# Side-chain swaps in a minibinder against an OmpA-like domain

The target is an OmpA-like domain-containing protein from Flavobacteriaceae.

Target sequence: MIQVTQGDDLAKVFKIENIYFDFDKSNIRYDASVQLAKILEVMQEYPKMKIDVRSHTDSRGSDSYNMALSDRRVKSTIKWLIANGVSADRLTGRGYGESQLTNHCSNGVDCSKEEHQANRRSEFIIVSME

Starting minibinder: NPFASKAEKERRTKLLEANVKSGALPLYPPNEPPKPDGPDGPPLPERPTTKEARIALIRKLVAAQ

Computed backbone of the complex, before any changes:
């Protein structure tokens, strides 16, 4: 039995893989759609669940550019979920740009591709279970 | 793994095929050539341009789960 709690990232709880976007793009890739179908299945299993969708970039590029890019990516993700039957009132979200890095790889720091890739992520935070 | 069952994989495949047919799954822009993987991205899936090839890609991707 998988237990879920407000504040959890449902993708981490259910071990759903990260979704990726092409460089400088916000359209949903076909591999990302497979992972989003799993998000959809969880939200169908928990019909009262509400989530906050978050998108993050690495630190390459300006703060304002990355904020706008991550916002467009969240919009694309939410649009896909709505198109597949999730009520809009179950979904909130915004982009975070590079404001929530998971590691030390801020602007100007020399980091590996893997370290930057760790920051390029989407999160599906459980806001409510009722 | 709740996502590994044969029945659930088939359900995901049918959903995503319907997305391709209806246009709900966004397509790469028709005037933009396929791009190689960006400097910091993982290897990209194939970038098919016909509806049939896109459906085949969906089947392949779901099967790999």

All structures and binding outcomes described here are predicted by computation; none has been measured.

## Step 1: F3W/D40Q

The first step alters two binder loop residues. F3 rests against target F14, I16, K38 and V42, while D40 makes a backbone hydrogen bond to target R120 and lies near the like-charged D58. Predicted affinity after F3W/D40Q stands far below that of the starting sequence, which remains the working design. The variant cannot be placed reliably on the target. Tryptophan may be too large for the phenylalanine site, but either swap could be responsible.

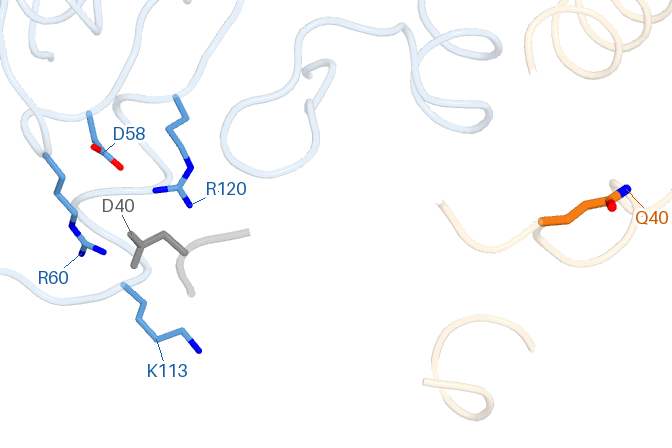
D40Q laid onto the earlier pose, with the old side chain gray, the new one orange and target D58, R60, K113 and R120 blue. Here and below, any dashes link polar atoms that lie close in one sampled model; only those that persist from model to model count as bonds in the text.

## Step 2: L15I

L15, in the binder's first helix, only grazes target A37, L40, W80 and N84. For the L15I variant, the interface is predicted to bind worse. Isoleucine settles against target L40, and binder R12 reaches target K38, so the contacts do not explain the loss. A β-branched side chain may suit this helix less well.

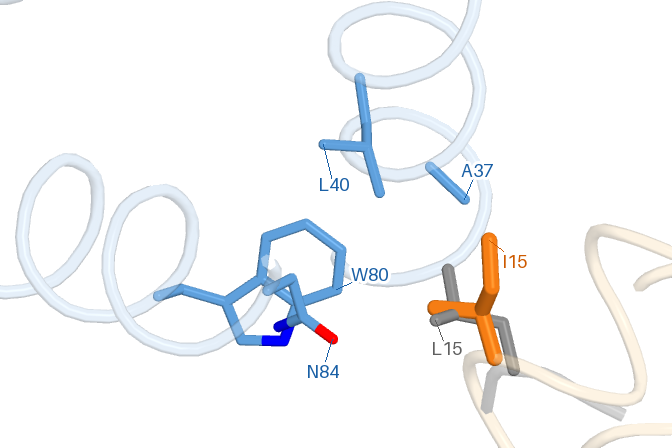
L15I beside target A37, L40, W80 and N84.

## Step 3: A24F

A24 sits in a binder loop, at the edge of target W80. In the prediction, the A24F mutant looks like a large step backward. No dependable bound structure emerges, so the cause is uncertain, although there may be no room for a ring in place of the methyl group.

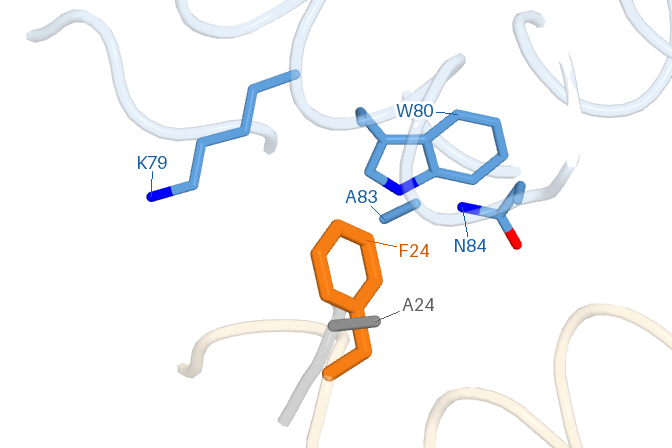
A24F with target K79, W80, A83 and N84.

## Step 4: R12I/K35E

Binder R12, in the first helix, contacts target A37 and forms a salt bridge with E41; binder loop residue K35 just reaches target K25. Incorporating R12I/K35E is expected to boost affinity, and the variant becomes the working design.

I12 keeps the contact with target A37, binder R11 takes over the bridge to target E41, and binder L15 closes onto target A37 and L40. E35 pairs with target K25, though it also approaches the acidic D22. Better nonpolar packing and the charge reversal are both plausible causes and cannot be separated.

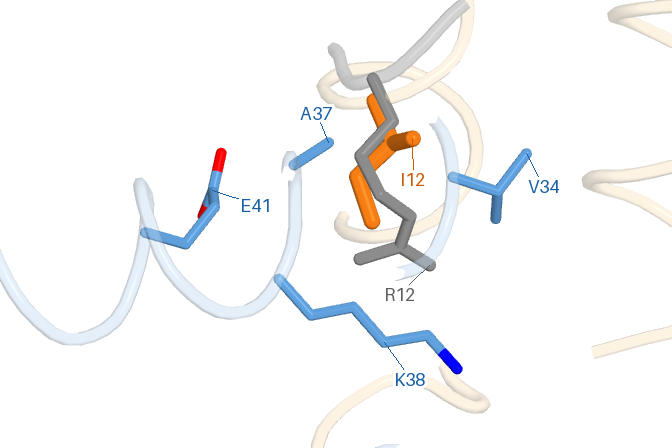
R12I with target V34, A37, K38 and E41.

## Step 5: F3Y

This swap adds a hydroxyl to binder F3, which now lies against target I16 and K38. F3Y leaves the binder's modelled hold on the target about as it was, and is not retained. Tyrosine touches target F14 and V42 instead, apparently trading one part of the patch for another of similar value.

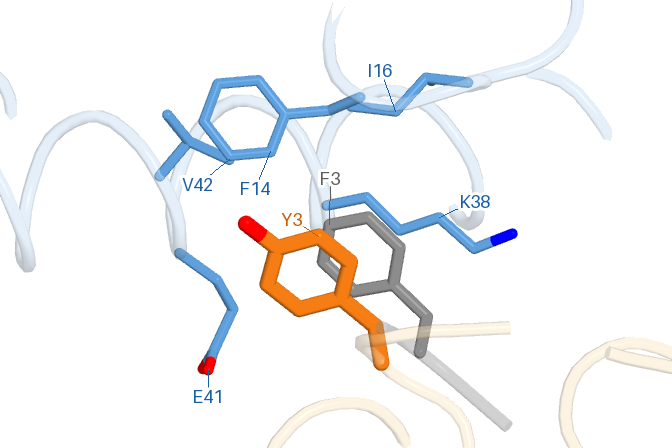
F3Y among target F14, I16, K38, E41 and V42.

## Step 6: L25R

Binder loop residue L25 leans on target Y30. With L25R in place, the binder is predicted to bind more loosely than the working design. Arginine finds no lasting partner, although binder L44 gains a contact with target R29. The likely cost is the loss of nonpolar cover on the tyrosine ring.

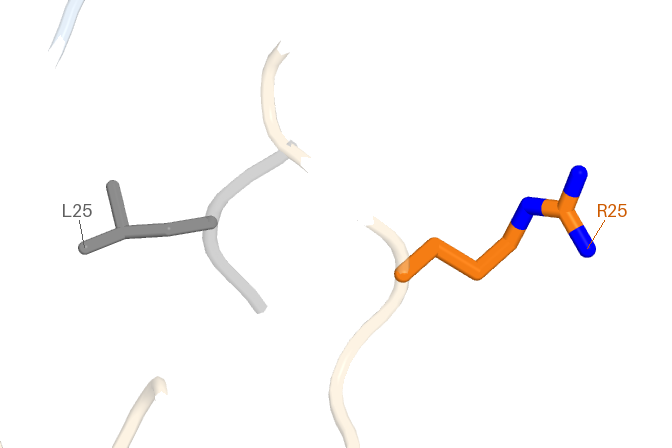
L25R, with the earlier binder laid onto the new pose.

## Step 7: L15Y/Q65N

Binder L15 meets target A37 and L40, while the binder's last residue, Q65, contacts target V34 and K38 and hydrogen-bonds to Q35 and K38. Computed affinity after L15Y/Q65N stands far below that of the working design.

N65 keeps the glutamine's partners, and Y15 exchanges target A37 for hydrogen bonds to N84. Elsewhere, binder P2 gains target F14, but binder P42 and L44 lose their links to target R29 and D31. The bulky tyrosine may shift the binder, though the shorter side chain at 65 could also contribute.

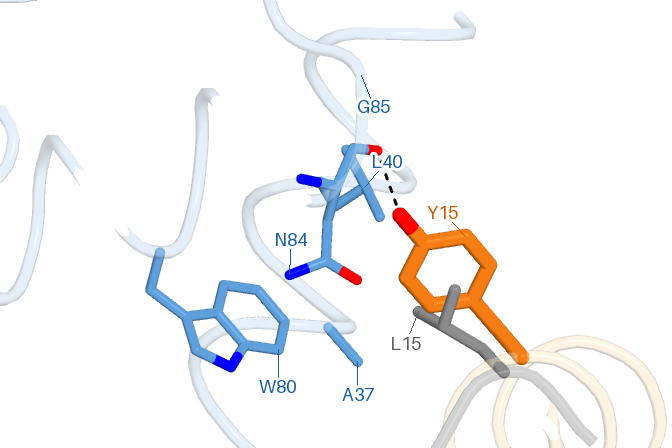
L15Y with target A37, L40, W80, N84 and G85.

## Step 8: G41K/I58V

Binder loop residue G41 skirts target Y20, Q117 and R120, and I58, in the second helix, presses on target Y30. For the G41K/I58V variant, the modelled interface binds much the same, so the working design is unchanged. Lysine stays peripheral and valine still reaches Y30, which may explain the tolerance. Binder E32 loses its salt bridge to target K25 without evident net cost.

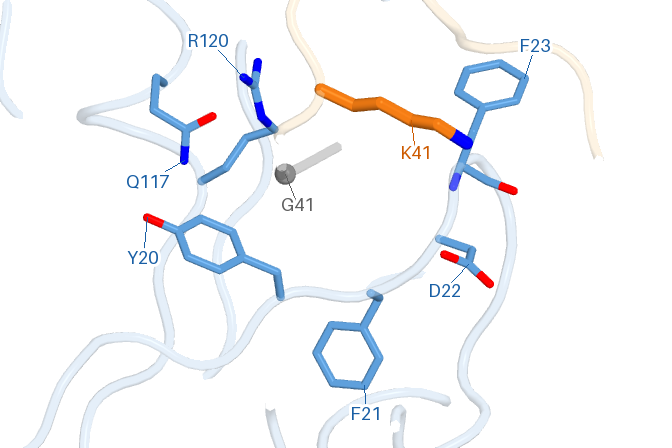
G41K near target Y20, F21, D22, F23, Q117 and R120.

## Step 9: R11M

R11, in the binder's first helix, has supplied the salt bridge to target E41 since step 4. As modelled, the R11M mutant looks like a setback. Methionine hardly reaches E41, and no other contact changes, which suggests that the positive charge is what matters here.

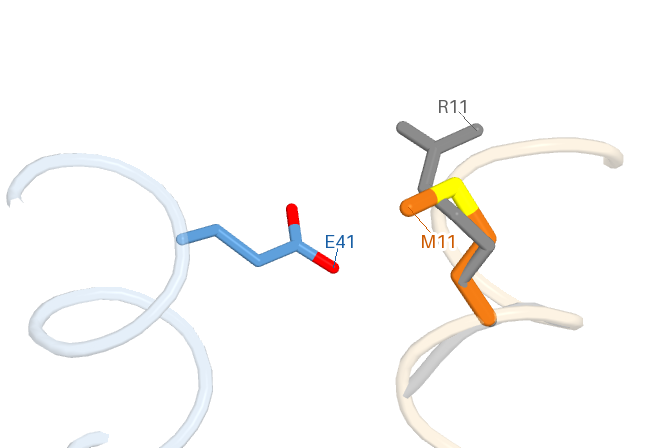
R11M opposite target E41.

## Step 10: E8V

One helical turn earlier, binder E8 places its negative charge close to the same target E41. Incorporating E8V is predicted to raise affinity, and the swap joins the working design.

V8 and binder I12 now both lie against target E41, and binder F3 regains target F14 and V42. Binder L15 gives up target A37 and L40, and binder E32 its bridge to target K25. Replacing a repulsion with nonpolar contact probably outweighs these losses.

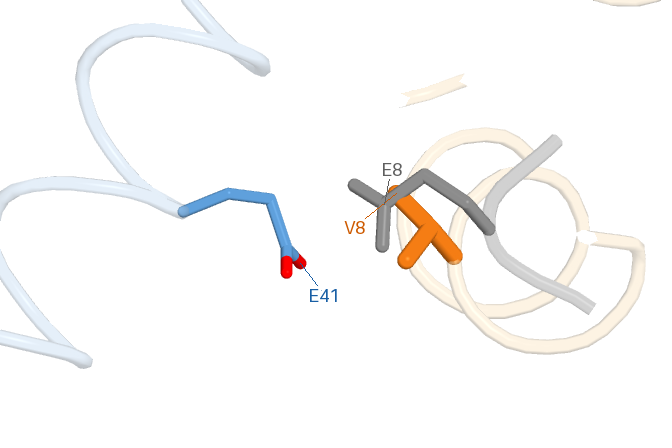
E8V beside target E41.

## Step 11: R54G

R54, in the binder's second helix, lies along target Y30 and hydrogen-bonds to it. R54G leaves the binder's predicted hold tighter than that of the working design, and is carried forward.

Glycine itself scarcely touches the tyrosine, but binder P26 gains a backbone hydrogen bond to it. Binder N19 also bonds to target W80, and binder L16 reaches target A37. Removing the long side chain seems to let the rest of the binder seat better, so a residue that makes contacts is not necessarily helping.

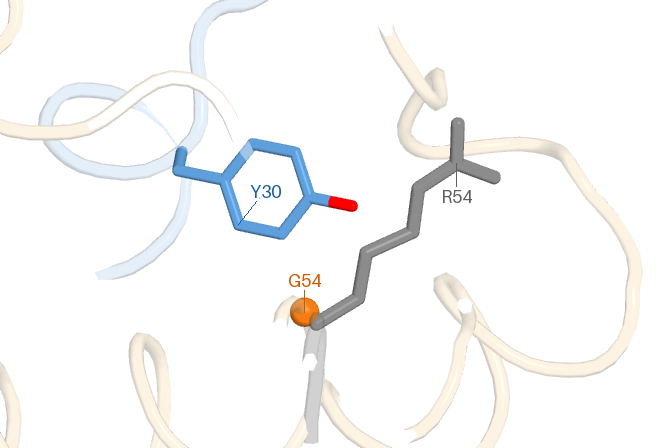
R54G next to target Y30.

## Step 12: I58Y

This swap puts an aromatic ring in place of binder I58, another second-helix contact of target Y30. Once it carries I58Y, the binder is expected to bind far more loosely. Y58 keeps that contact, adds target V34 and hydrogen-bonds to S33. However, the new hydrogen bonds of binder N19 and P26 disappear, and binder L25 leaves target S33. Since valine appears tolerated here, excess bulk is the likely fault.

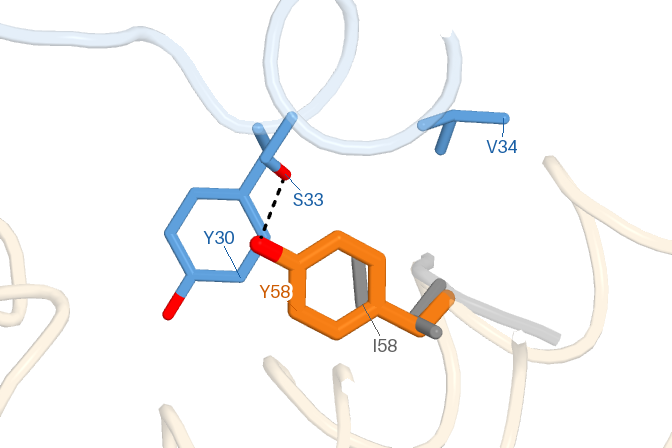
I58Y with target Y30, S33 and V34.

## Step 13: L44P

L44, in the binder's long loop, rests on target D31. Predicted affinity after L44P is roughly level with that of the working design, which keeps its leucine. Proline only brushes target D22 and R29, but the neighbouring binder P45 takes over the D31 contact and may compensate.

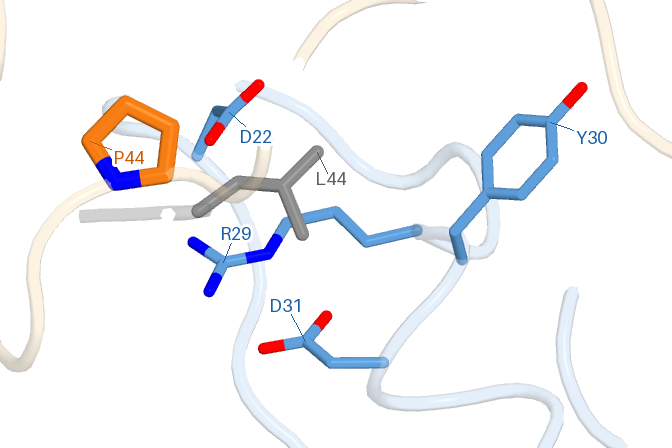
L44P with target D22, R29, Y30 and D31.

## Step 14: P26I/P42L

Two binder loop prolines change together. P26 touches target Y30 and makes a backbone hydrogen bond to it; P42 touches target Y20 and makes one to R29. For the P26I/P42L variant, computed binding is little different, and neither swap is kept. I26 retains only the hydrogen bond, and L42 only the packing. New contacts, including binder Y28 with target Y30, may offset the losses.

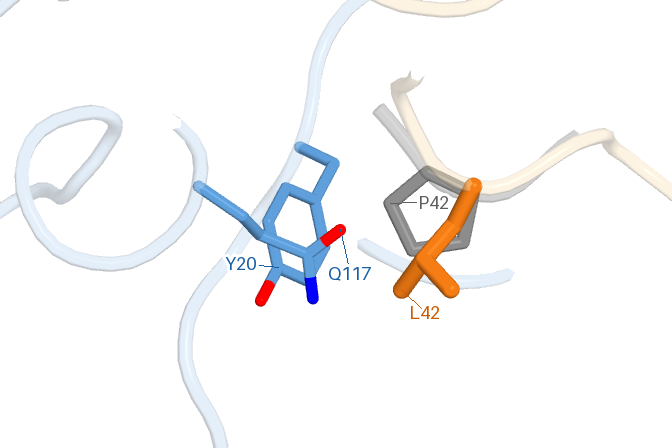
P42L beside target Y20 and Q117.

## Step 15: P39E/G54E

Binder loop residue P39 lightly touches target F23, as binder G54 does target Y30. By prediction, the P39E/G54E mutant looks like a step backward.

E39 makes a backbone hydrogen bond to target R120, and E54 engages target Y30 much as arginine did. Meanwhile, binder L16, N19 and V20 lose interactions with target A37, W80 and Y30, respectively. This partial reversal of step 11 points to the side chain at 54, although the pairing prevents a firm assignment.

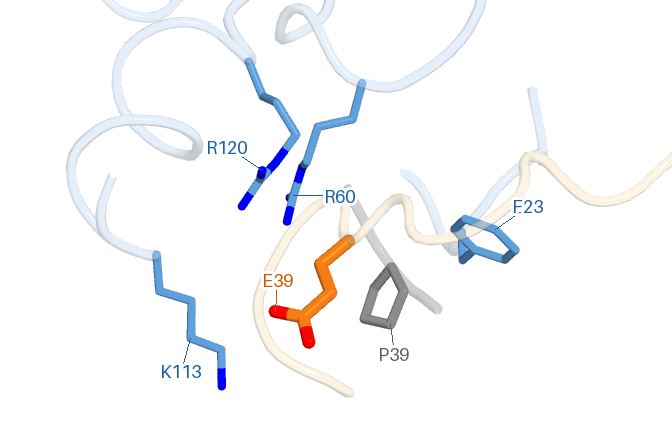
P39E with target F23, R60, K113 and R120, the earlier binder laid onto the new pose.

## Step 16: P39Y/R47Y

Binder P39, on the fringe of target F23, now changes alongside loop residue R47, which forms a salt bridge with target D22. Incorporating P39Y/R47Y is not expected to alter affinity appreciably, and the working design stands. Y39 makes a backbone hydrogen bond to target R120. Y47 lies against D22 and hydrogen-bonds to it, perhaps substituting for the charge pair.

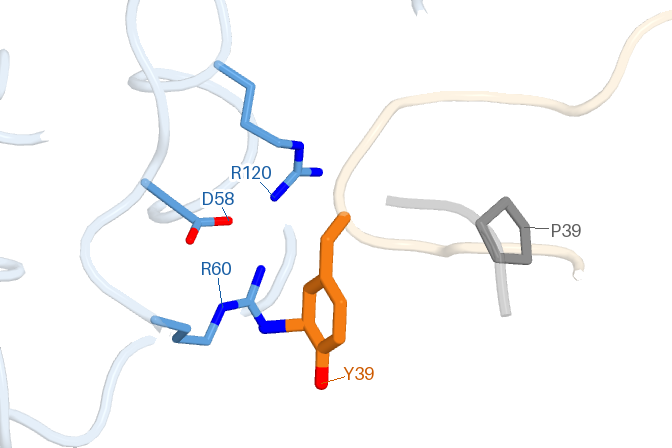
P39Y with target D58, R60 and R120, the earlier binder laid onto the new pose.

## The resulting design and the target's preferences

The best design overall is that of step 11. It carries E8V/R12I/K35E/R54G, has a confidently modelled interface and is predicted to bind far better than the start.

Final sequence: NPFASKAVKERITKLLEANVKSGALPLYPPNEPPEPDGPDGPPLPERPTTKEAGIALIRKLVAAQ

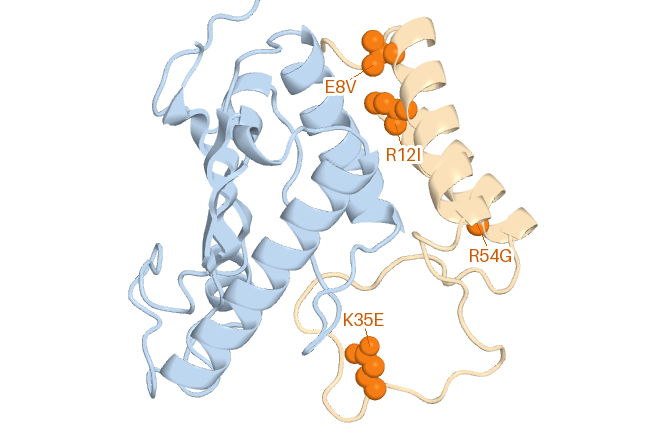
The final complex, with the target pale blue, the binder pale orange and the side chains that differ from the start as orange spheres.

The predictions favor a close nonpolar enclosure of target Y30, built from binder V20, L25, P26, P48, L57, I58 and L61, with glycine leaving room at 54. Binder L16 and V62 extend this surface over target V34, and binder F3 covers target F14, I16, K38 and V42, where tyrosine serves about equally. Target E41 is best met by a positive charge at binder position 11, flanked by aliphatic residues at 8 and 12.

Polar contacts border this core: binder N19 bonds to target W80 and N84, binder Q65 to target Q35 and K38, and binder R47 to target D22. Binder loop positions 41, 42, 44 and 47 accept the swaps tried, mostly in pairs, without predicted gain.

The predictions argue against an acid at binder position 8, loss of the charge at 11, arginine at 25, aromatic bulk at 24 or 58, and isoleucine for the leucine at 15. With less certainty, they also disfavor tyrosine at 15 and long side chains in general at 54.